Designing a minibinder against a carboxymuconolactone decarboxylase family protein

The target is a carboxymuconolactone decarboxylase family protein from Bacteroidota.

Target sequence: MKDKPPKRFQQFTEKYPEIAKAYFELGEAVHKAGPLDDRTRALVKIAISGASRQEGGFHAHVRKARMLGISKEEIQHVVLLSLPTLGFPTMMMLLSWVDDVFDKD

Starting binder sequence: MTRAEKIQIAKNFVELQFPGVLKKLKNEEEFLDFAKEILYTDYLTELFAQFMEDNGYTNEIFDEVMRIVMLR

A model of the two together, with the target as the first chain:
């Protein structure tokens, strides 16, 4: 595929508009489904994306947390909580992914 | 950068991903509702962050645009 990620996604939504619409509706429904406040949801999403080792998703959730005013230190603590479960190399990788988002400023 | 300029950035991204959709949205409120809905999706947030970087915007501007869209 010759296209950059933005063009590739555009091609997907043009070819499969019903799937794309359903996918966006799912995201919003999940976001609104329970009582967690914005701060708690953001921290949980960092943990989920980190455990799944999804760099792009993890970066996106760190950015969303930062937008809400969540400190780098709080986000690092979420990553530290992963150590007993995910192991030291993975935790260190996630710490570096937090730095990716904050060090670009 | 003004609020209107920040909203225009979000509109440029939305037009890129969903060509023609801006014509179907009646006003700013409908646009912001649509943008908020799609940015609940992790992948779209990731793409928006890349869009902002590709166009030379800082993380601070990204955060400001996201606050306008998401925190209303």
């Amino acid at each position: 595929m010759k296209d950059k990620p933005p063009k590739r996604f555009q091609q997907f939504t043009e070819k499969y508009p019903e799937i794309a619409k359903a996918y966006f509706e799912l995201g919003e429904a999940v976001h609104k489904a329970g009582p967690l406040d914005d701060r708690t949801r953001a921290l949980v999403k960092i943990a989920i994306s980190g455990a799944s080792r999804q760099e792009g998703g993890f970066h996106a959730h760190v950015r969303k947390a930062r937008m809400l005013g969540i400190s780098k230190e709080e986000i690092q603590h979420v990553v530290l909580l992963s150590l007993p479960t995910l192991g030291f190399p993975t935790m260190m990788m996630l710490l570096s992914w937090v730095d990716d988002v904050f060090d670009k400023d | 950068m003004t609020r209107a300029e920040k909203i225009q950035i979000a509109k440029n991204f939305v037009e890129l991903q969903f060509p023609g959709v801006l014509k179907k949205l009646k006003n700013e409120e409908e646009f912001l509702d649509f943008a908020k809905e799609i940015l609940y999706t992790d992948y779209l947030t990731e793409l928006f962050a890349q869009f902002m970087e590709d166009n030379g915007y800082t993380n601070e501007i990204f955060d400001e645009v996201m606050r306008i869209v998401m925190l209303r």

The structures are predictions, and each change in binding comes from a computational assessment of their interfaces, not from measurement.

1. With the starting binder as the reference, what happens on mutating E to D at position 46, M to R at 66 and M to V at 70? The set is predicted to be damaging. Binder E46 originally rests against target G56, both methionines touch target M67, and binder M66 also meets target K64. The variant cannot be placed reliably, so repulsion between the new arginine and that lysine is only a possibility.

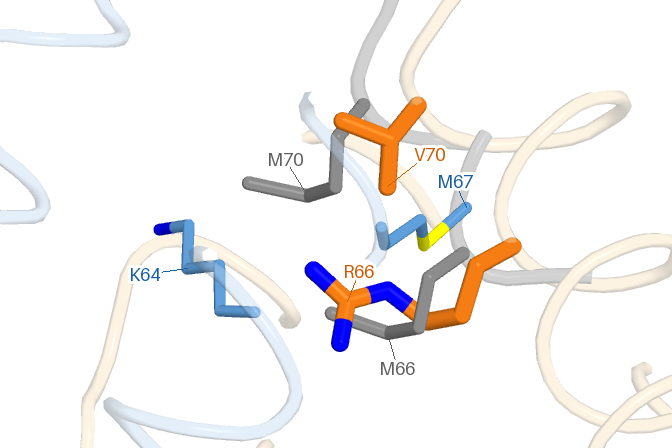
M to R at 66 and M to V at 70, with old side chains gray, new ones orange, and target K64 and M67 blue. Dashes in these pictures mark polar contacts in a single prediction; the text goes by what most predictions agree on, which may be fewer bonds.

2. How does the binder fare with N to D at position 59 and M to L at both 66 and 70? It ranks about level with the reference, which stays. Position 59 exchanges hydrogen bonds to target R63 and the V101 backbone for a salt bridge with target R66. Both leucines still touch target M67, suggesting that another nonpolar side chain can stand in for methionine.

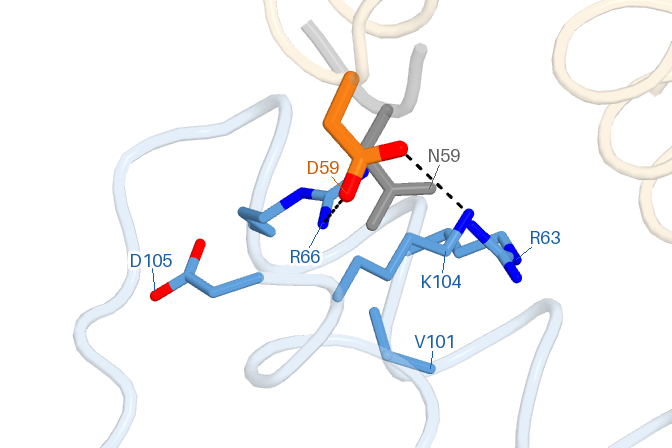
N to D at 59, with target R63, R66, V101 and K104.

3. What about L to H at position 16, L to K at 39 and Y to L at 40? Predicted affinity is lower. In the reference, binder L16 only grazes the target, the backbone of binder L39 hydrogen-bonds to target K64, and binder Y40 lies against target E28 and H31. No dependable arrangement emerges for the variant, leaving the cause unclear.

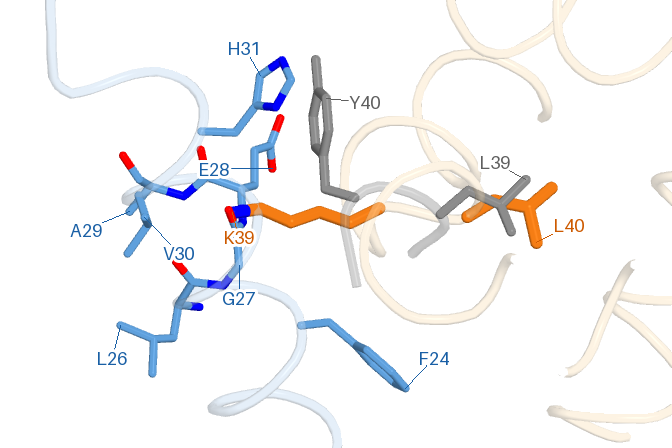
Y to L at 40 and L to K at 39, laid onto the earlier design's pose beside target E28 and H31.

4. Does E to Q at position 46 make a difference? It is predicted to be tolerated, and the reference is unchanged. Glutamine sits against target G56 as glutamate does. The two have similar reach, so the negative charge appears dispensable at this stage.

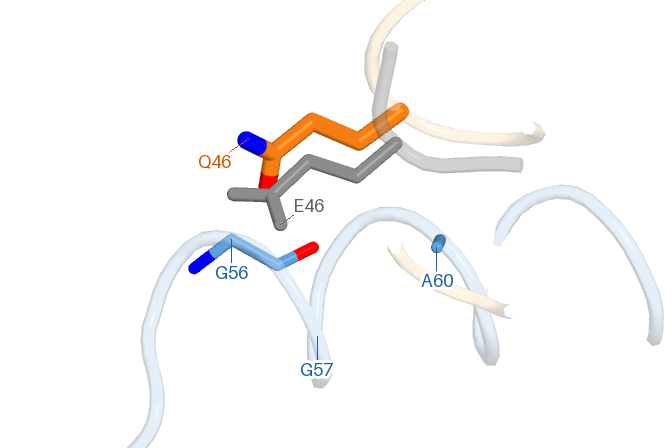
E to Q at 46, with target G56, G57 and A60.

5. What follows from L to Y at position 44, in the binder's third helix? The ranking hardly moves, and leucine stays. It touches target F9 and F24, whereas tyrosine keeps only F9. Binder F18 and I38 also lose target F24 while binder E37 gains it, so gains and losses around the interface may cancel.

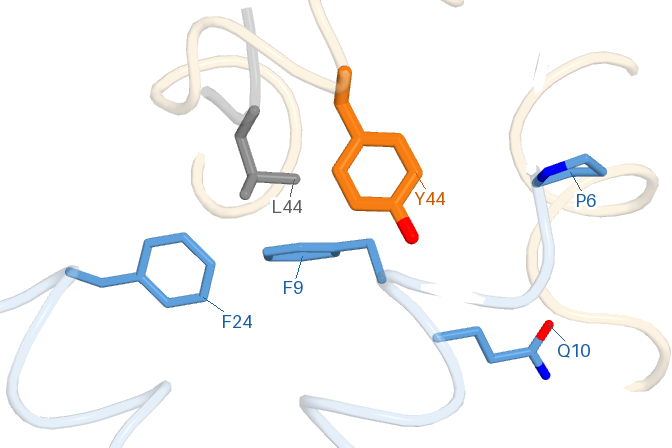
L to Y at 44, with target F9 and F24.

6. And Q to Y at position 17, in the first helix? This is expected to help greatly, and the variant becomes the reference. Glutamine only brushes the target, while tyrosine settles against target P6 and F9. Binder L16 also gains target P6, though binder L47 loses target F9. An aromatic ring offers a broad surface to proline and phenylalanine, which plausibly explains the gain.

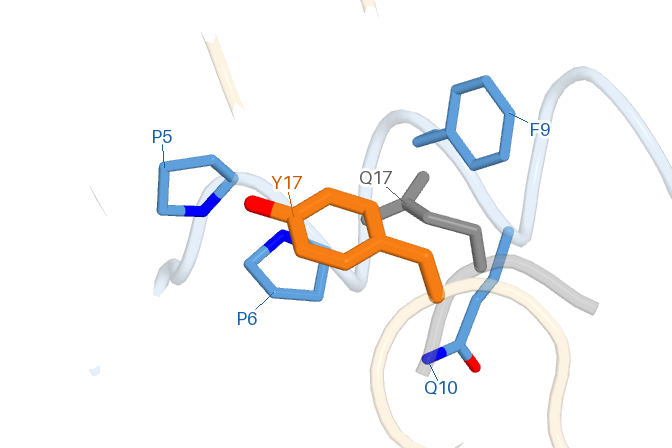
Q to Y at 17, with target P6, F9 and Q10.

7. What comes of T to N at position 41, N to I at 59 and R to G at 67? The variant ranks far lower. In the reference, binder T41 touches target Y23 and F24, binder N59 hydrogen-bonds to target V101 and D105, and binder R67 bonds to the backbone of target M67. The new contacts are uncertain, but isoleucine's side chain cannot hydrogen-bond, and glycine may loosen the fourth helix.

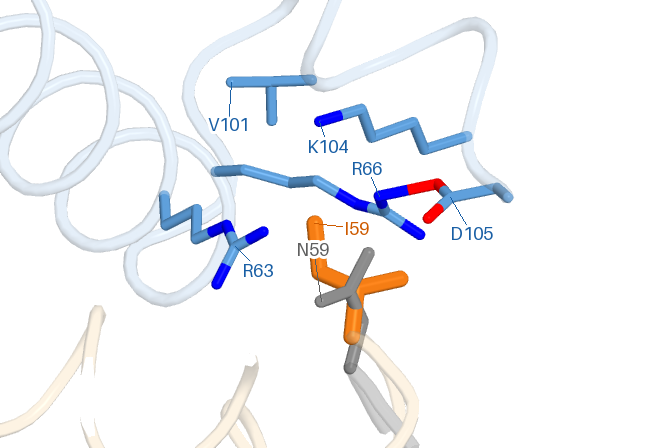
N to I at 59, with target R66, V101 and D105.

8. How do Y to E at position 17, L to I at 25 and L to M at 44 compare with the reference? Together they are expected to hurt. Binder E17 makes a backbone hydrogen bond to target Q10 but gives up the ring's packing against target P6 and F9. Position 44 loses target F24, and position 25 has no lasting contact either way. Reduced nonpolar packing is a likely cause, though no single mutation can be blamed.

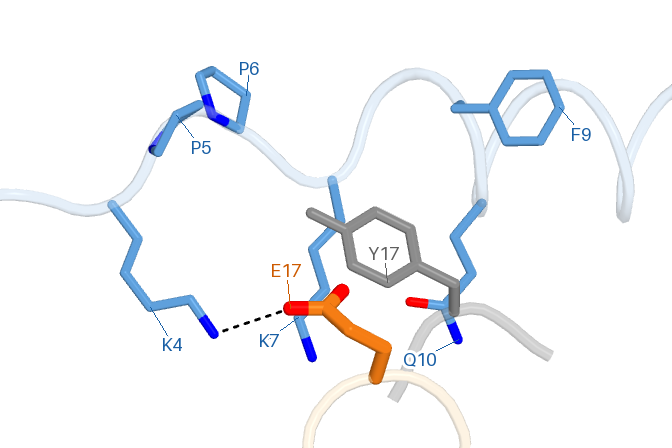
Y to E at 17, with target P6, F9 and Q10.

9. What is the effect of T to D at position 41, D to E at 42 and L to V at 44? The combination is predicted to be advantageous, and all three enter the reference. Binder D41, in a loop, keeps threonine's contacts and adds a hydrogen bond to target Y23. The longer binder E42 retains the bond to target H61 and reaches G57, although a salt bridge to target K64 goes. Valine still touches target F9 and F24. Added polar contact with preserved packing may account for the result.

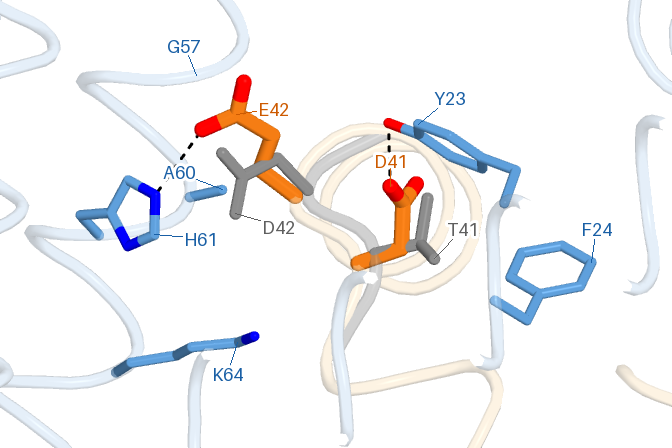
D to E at 42 and T to D at 41, with target Y23, F24, G57 and H61.

10. Where do Y to H at position 17, Y to R at 43 and T to F at 45 leave the design? Predicted affinity is much lower. Both tyrosines in the reference contact target F9, while binder T45 fits against target A60 and hydrogen-bonds to target K64. With no trustworthy model of the complex, crowding by phenylalanine and lost aromatic packing remain guesses.

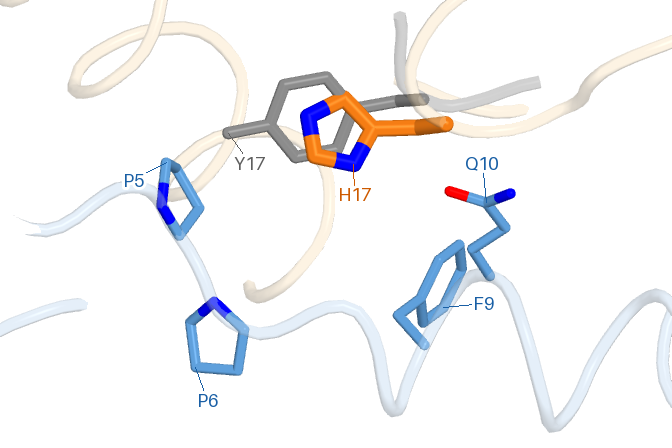
Y to H at 17, with target P6 and F9.

11. Does N to K at position 59 shift the ranking? Not appreciably, so the reference keeps asparagine. Lysine still lies against target R66 and D105, and bonds to the backbone of target F102 instead of V101. One polar arrangement seems to substitute for another.

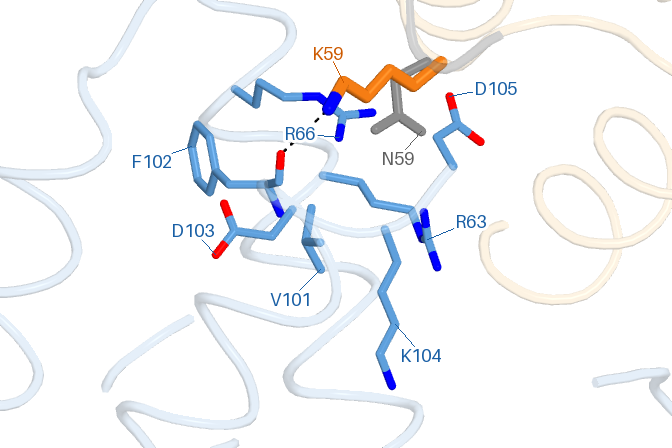
N to K at 59, with target R66, V101, F102 and D105.

12. What happens with Y to Q at position 17, E to L at 37 and Y to N at 40? The variant ranks higher and becomes the reference. In the second helix, binder E37 sits near the target's acidic E25 and E28; leucine removes that like charge and lies against target F24 and E28. Binder N40 gives up tyrosine's contact with target E28 but hydrogen-bonds to target H31 and the G27 backbone. Binder Q17 keeps target P6 and loses F9. Given trial 6, the other two mutations may outweigh a cost at 17, but their effects are not separated.

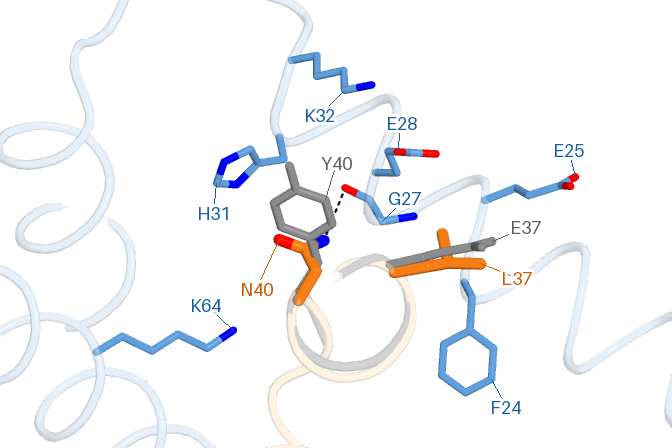
Y to N at 40 and E to L at 37, with target F24, E25, G27, E28 and H31.

13. What about A to Q at position 49, M to W at 66 and M to Q at 70? These are predicted to be severely damaging. The small binder A49 originally sits against target R63, and both methionines cover target M67. The variant's placement is unresolved; extra bulk at 49 or 66, or polarity at 70, could be responsible.

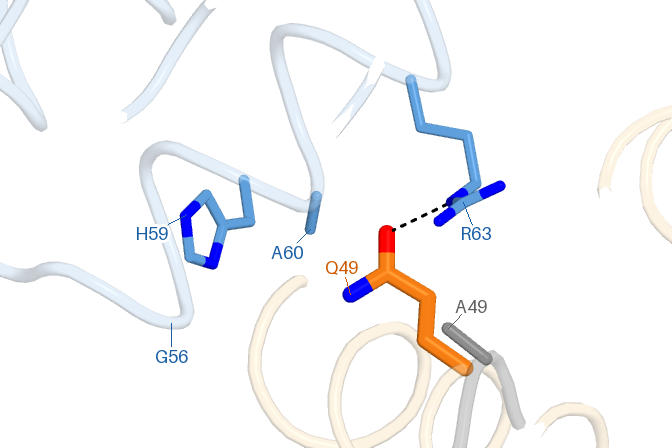
A to Q at 49, with target H59, A60 and R63.

14. How does N to D at position 59 do on its own? Predicted affinity is essentially unchanged, and the reference stands. Aspartate trades hydrogen bonds with target V101 and D105 for a salt bridge to target R66. As in trial 2, the exchange looks roughly even.

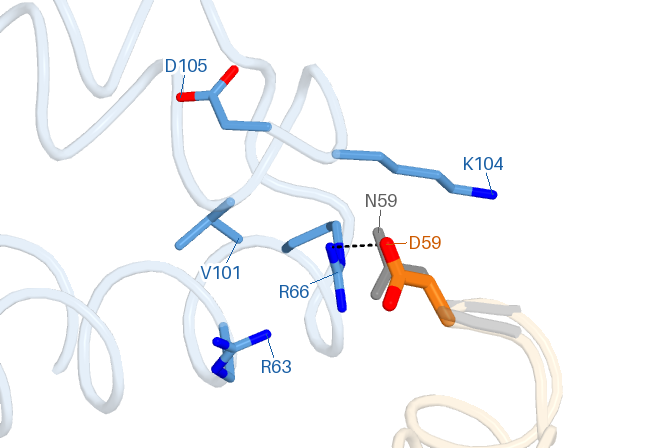
N to D at 59, with target R66, V101, K104 and D105.

15. What results from P to M at position 19, I to M at 38 and N to Q at 59? The design ranks lower. The methionines keep the contacts with target Q10 and F24, respectively, while glutamine bonds to target R66 in place of V101 and D105. Elsewhere, binder F18, D41 and L47 lose target F9, F24 and P6, respectively. New hydrogen bonds from binder L16 and Q17 apparently do not compensate.

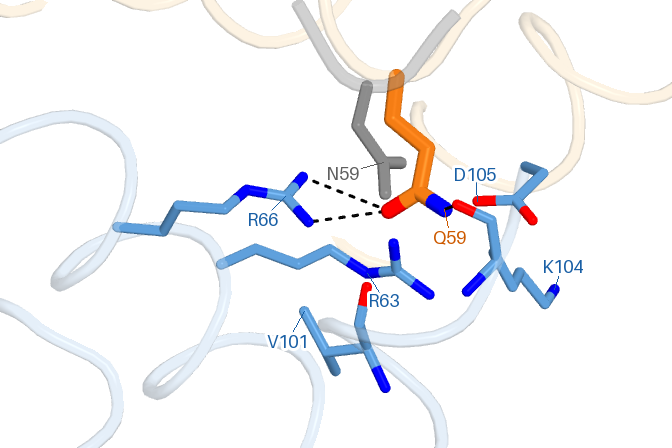
N to Q at 59, with target R66, V101, K104 and D105.

16. How does the binder respond to I to L at position 38 and E to D at both 42 and 46? The set is expected to hurt. Leucine keeps target F24, and binder D42 holds target H61 but loses G57. Binder E46 by now spans target G56, H59, A60 and R63, with a hydrogen bond to the A60 backbone and a salt bridge to R63; aspartate reaches only G56. Since the charges are unchanged, shorter reach is the likeliest explanation.

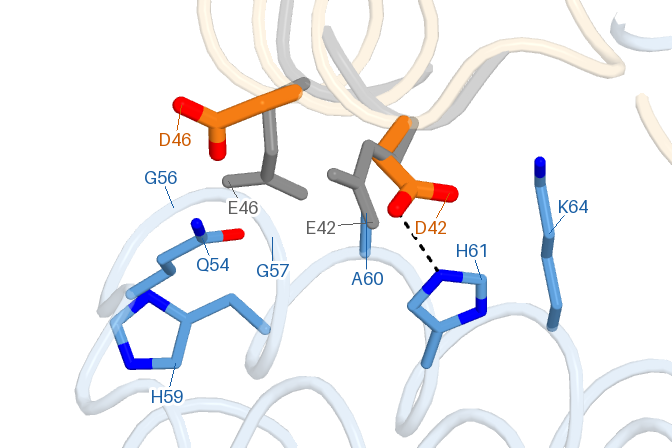
E to D at 46 and at 42, with target G56, G57, H59, A60 and H61.

The best design overall comes from trial 12 and ranks far higher than the start. It carries L37, N40, D41, E42 and V44, with position 17 back at glutamine.

Final binder sequence: MTRAEKIQIAKNFVELQFPGVLKKLKNEEEFLDFAKLILNDEYVTELFAQFMEDNGYTNEIFDEVMRIVMLR

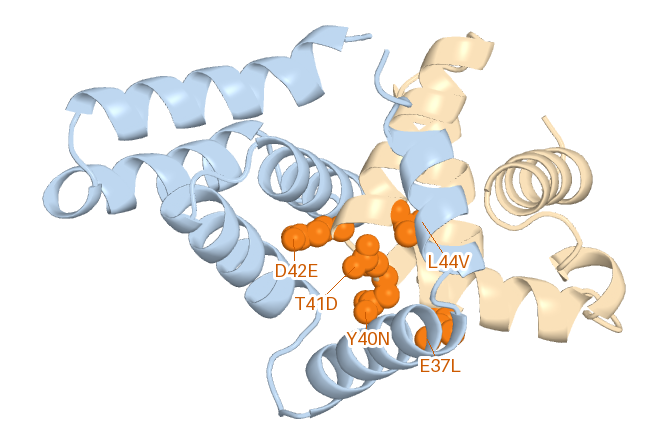
The final complex, with the target pale blue, the binder pale orange, and side chains that differ from the start as orange spheres.

What does this target want from a binder? The predictions favor nonpolar cover for target P6, F9 and F24, supplied by binder F18, L37, I38, Y43, V44 and L47. Tyrosine at 17 is the only mutation predicted to help when tried alone, although the best design does without it. Target M67 appears to suit methionine or leucine at binder positions 66 and 70.

Between these patches, the predictions favor polar side chains of suitable length: binder N40 for target H31, binder D41 for target Y23, binder E42 for target H61, binder T45 for target K64 and binder E46 for target R63. Binder position 59 is more permissive, accepting asparagine, aspartate or lysine.

The cautions are inferences from grouped mutations. The predictions argue against an acid at 37 beside target E25 and E28, a shortened side chain at 46, extra bulk at 45 or 49, arginine or tryptophan at 66, and glycine at 67.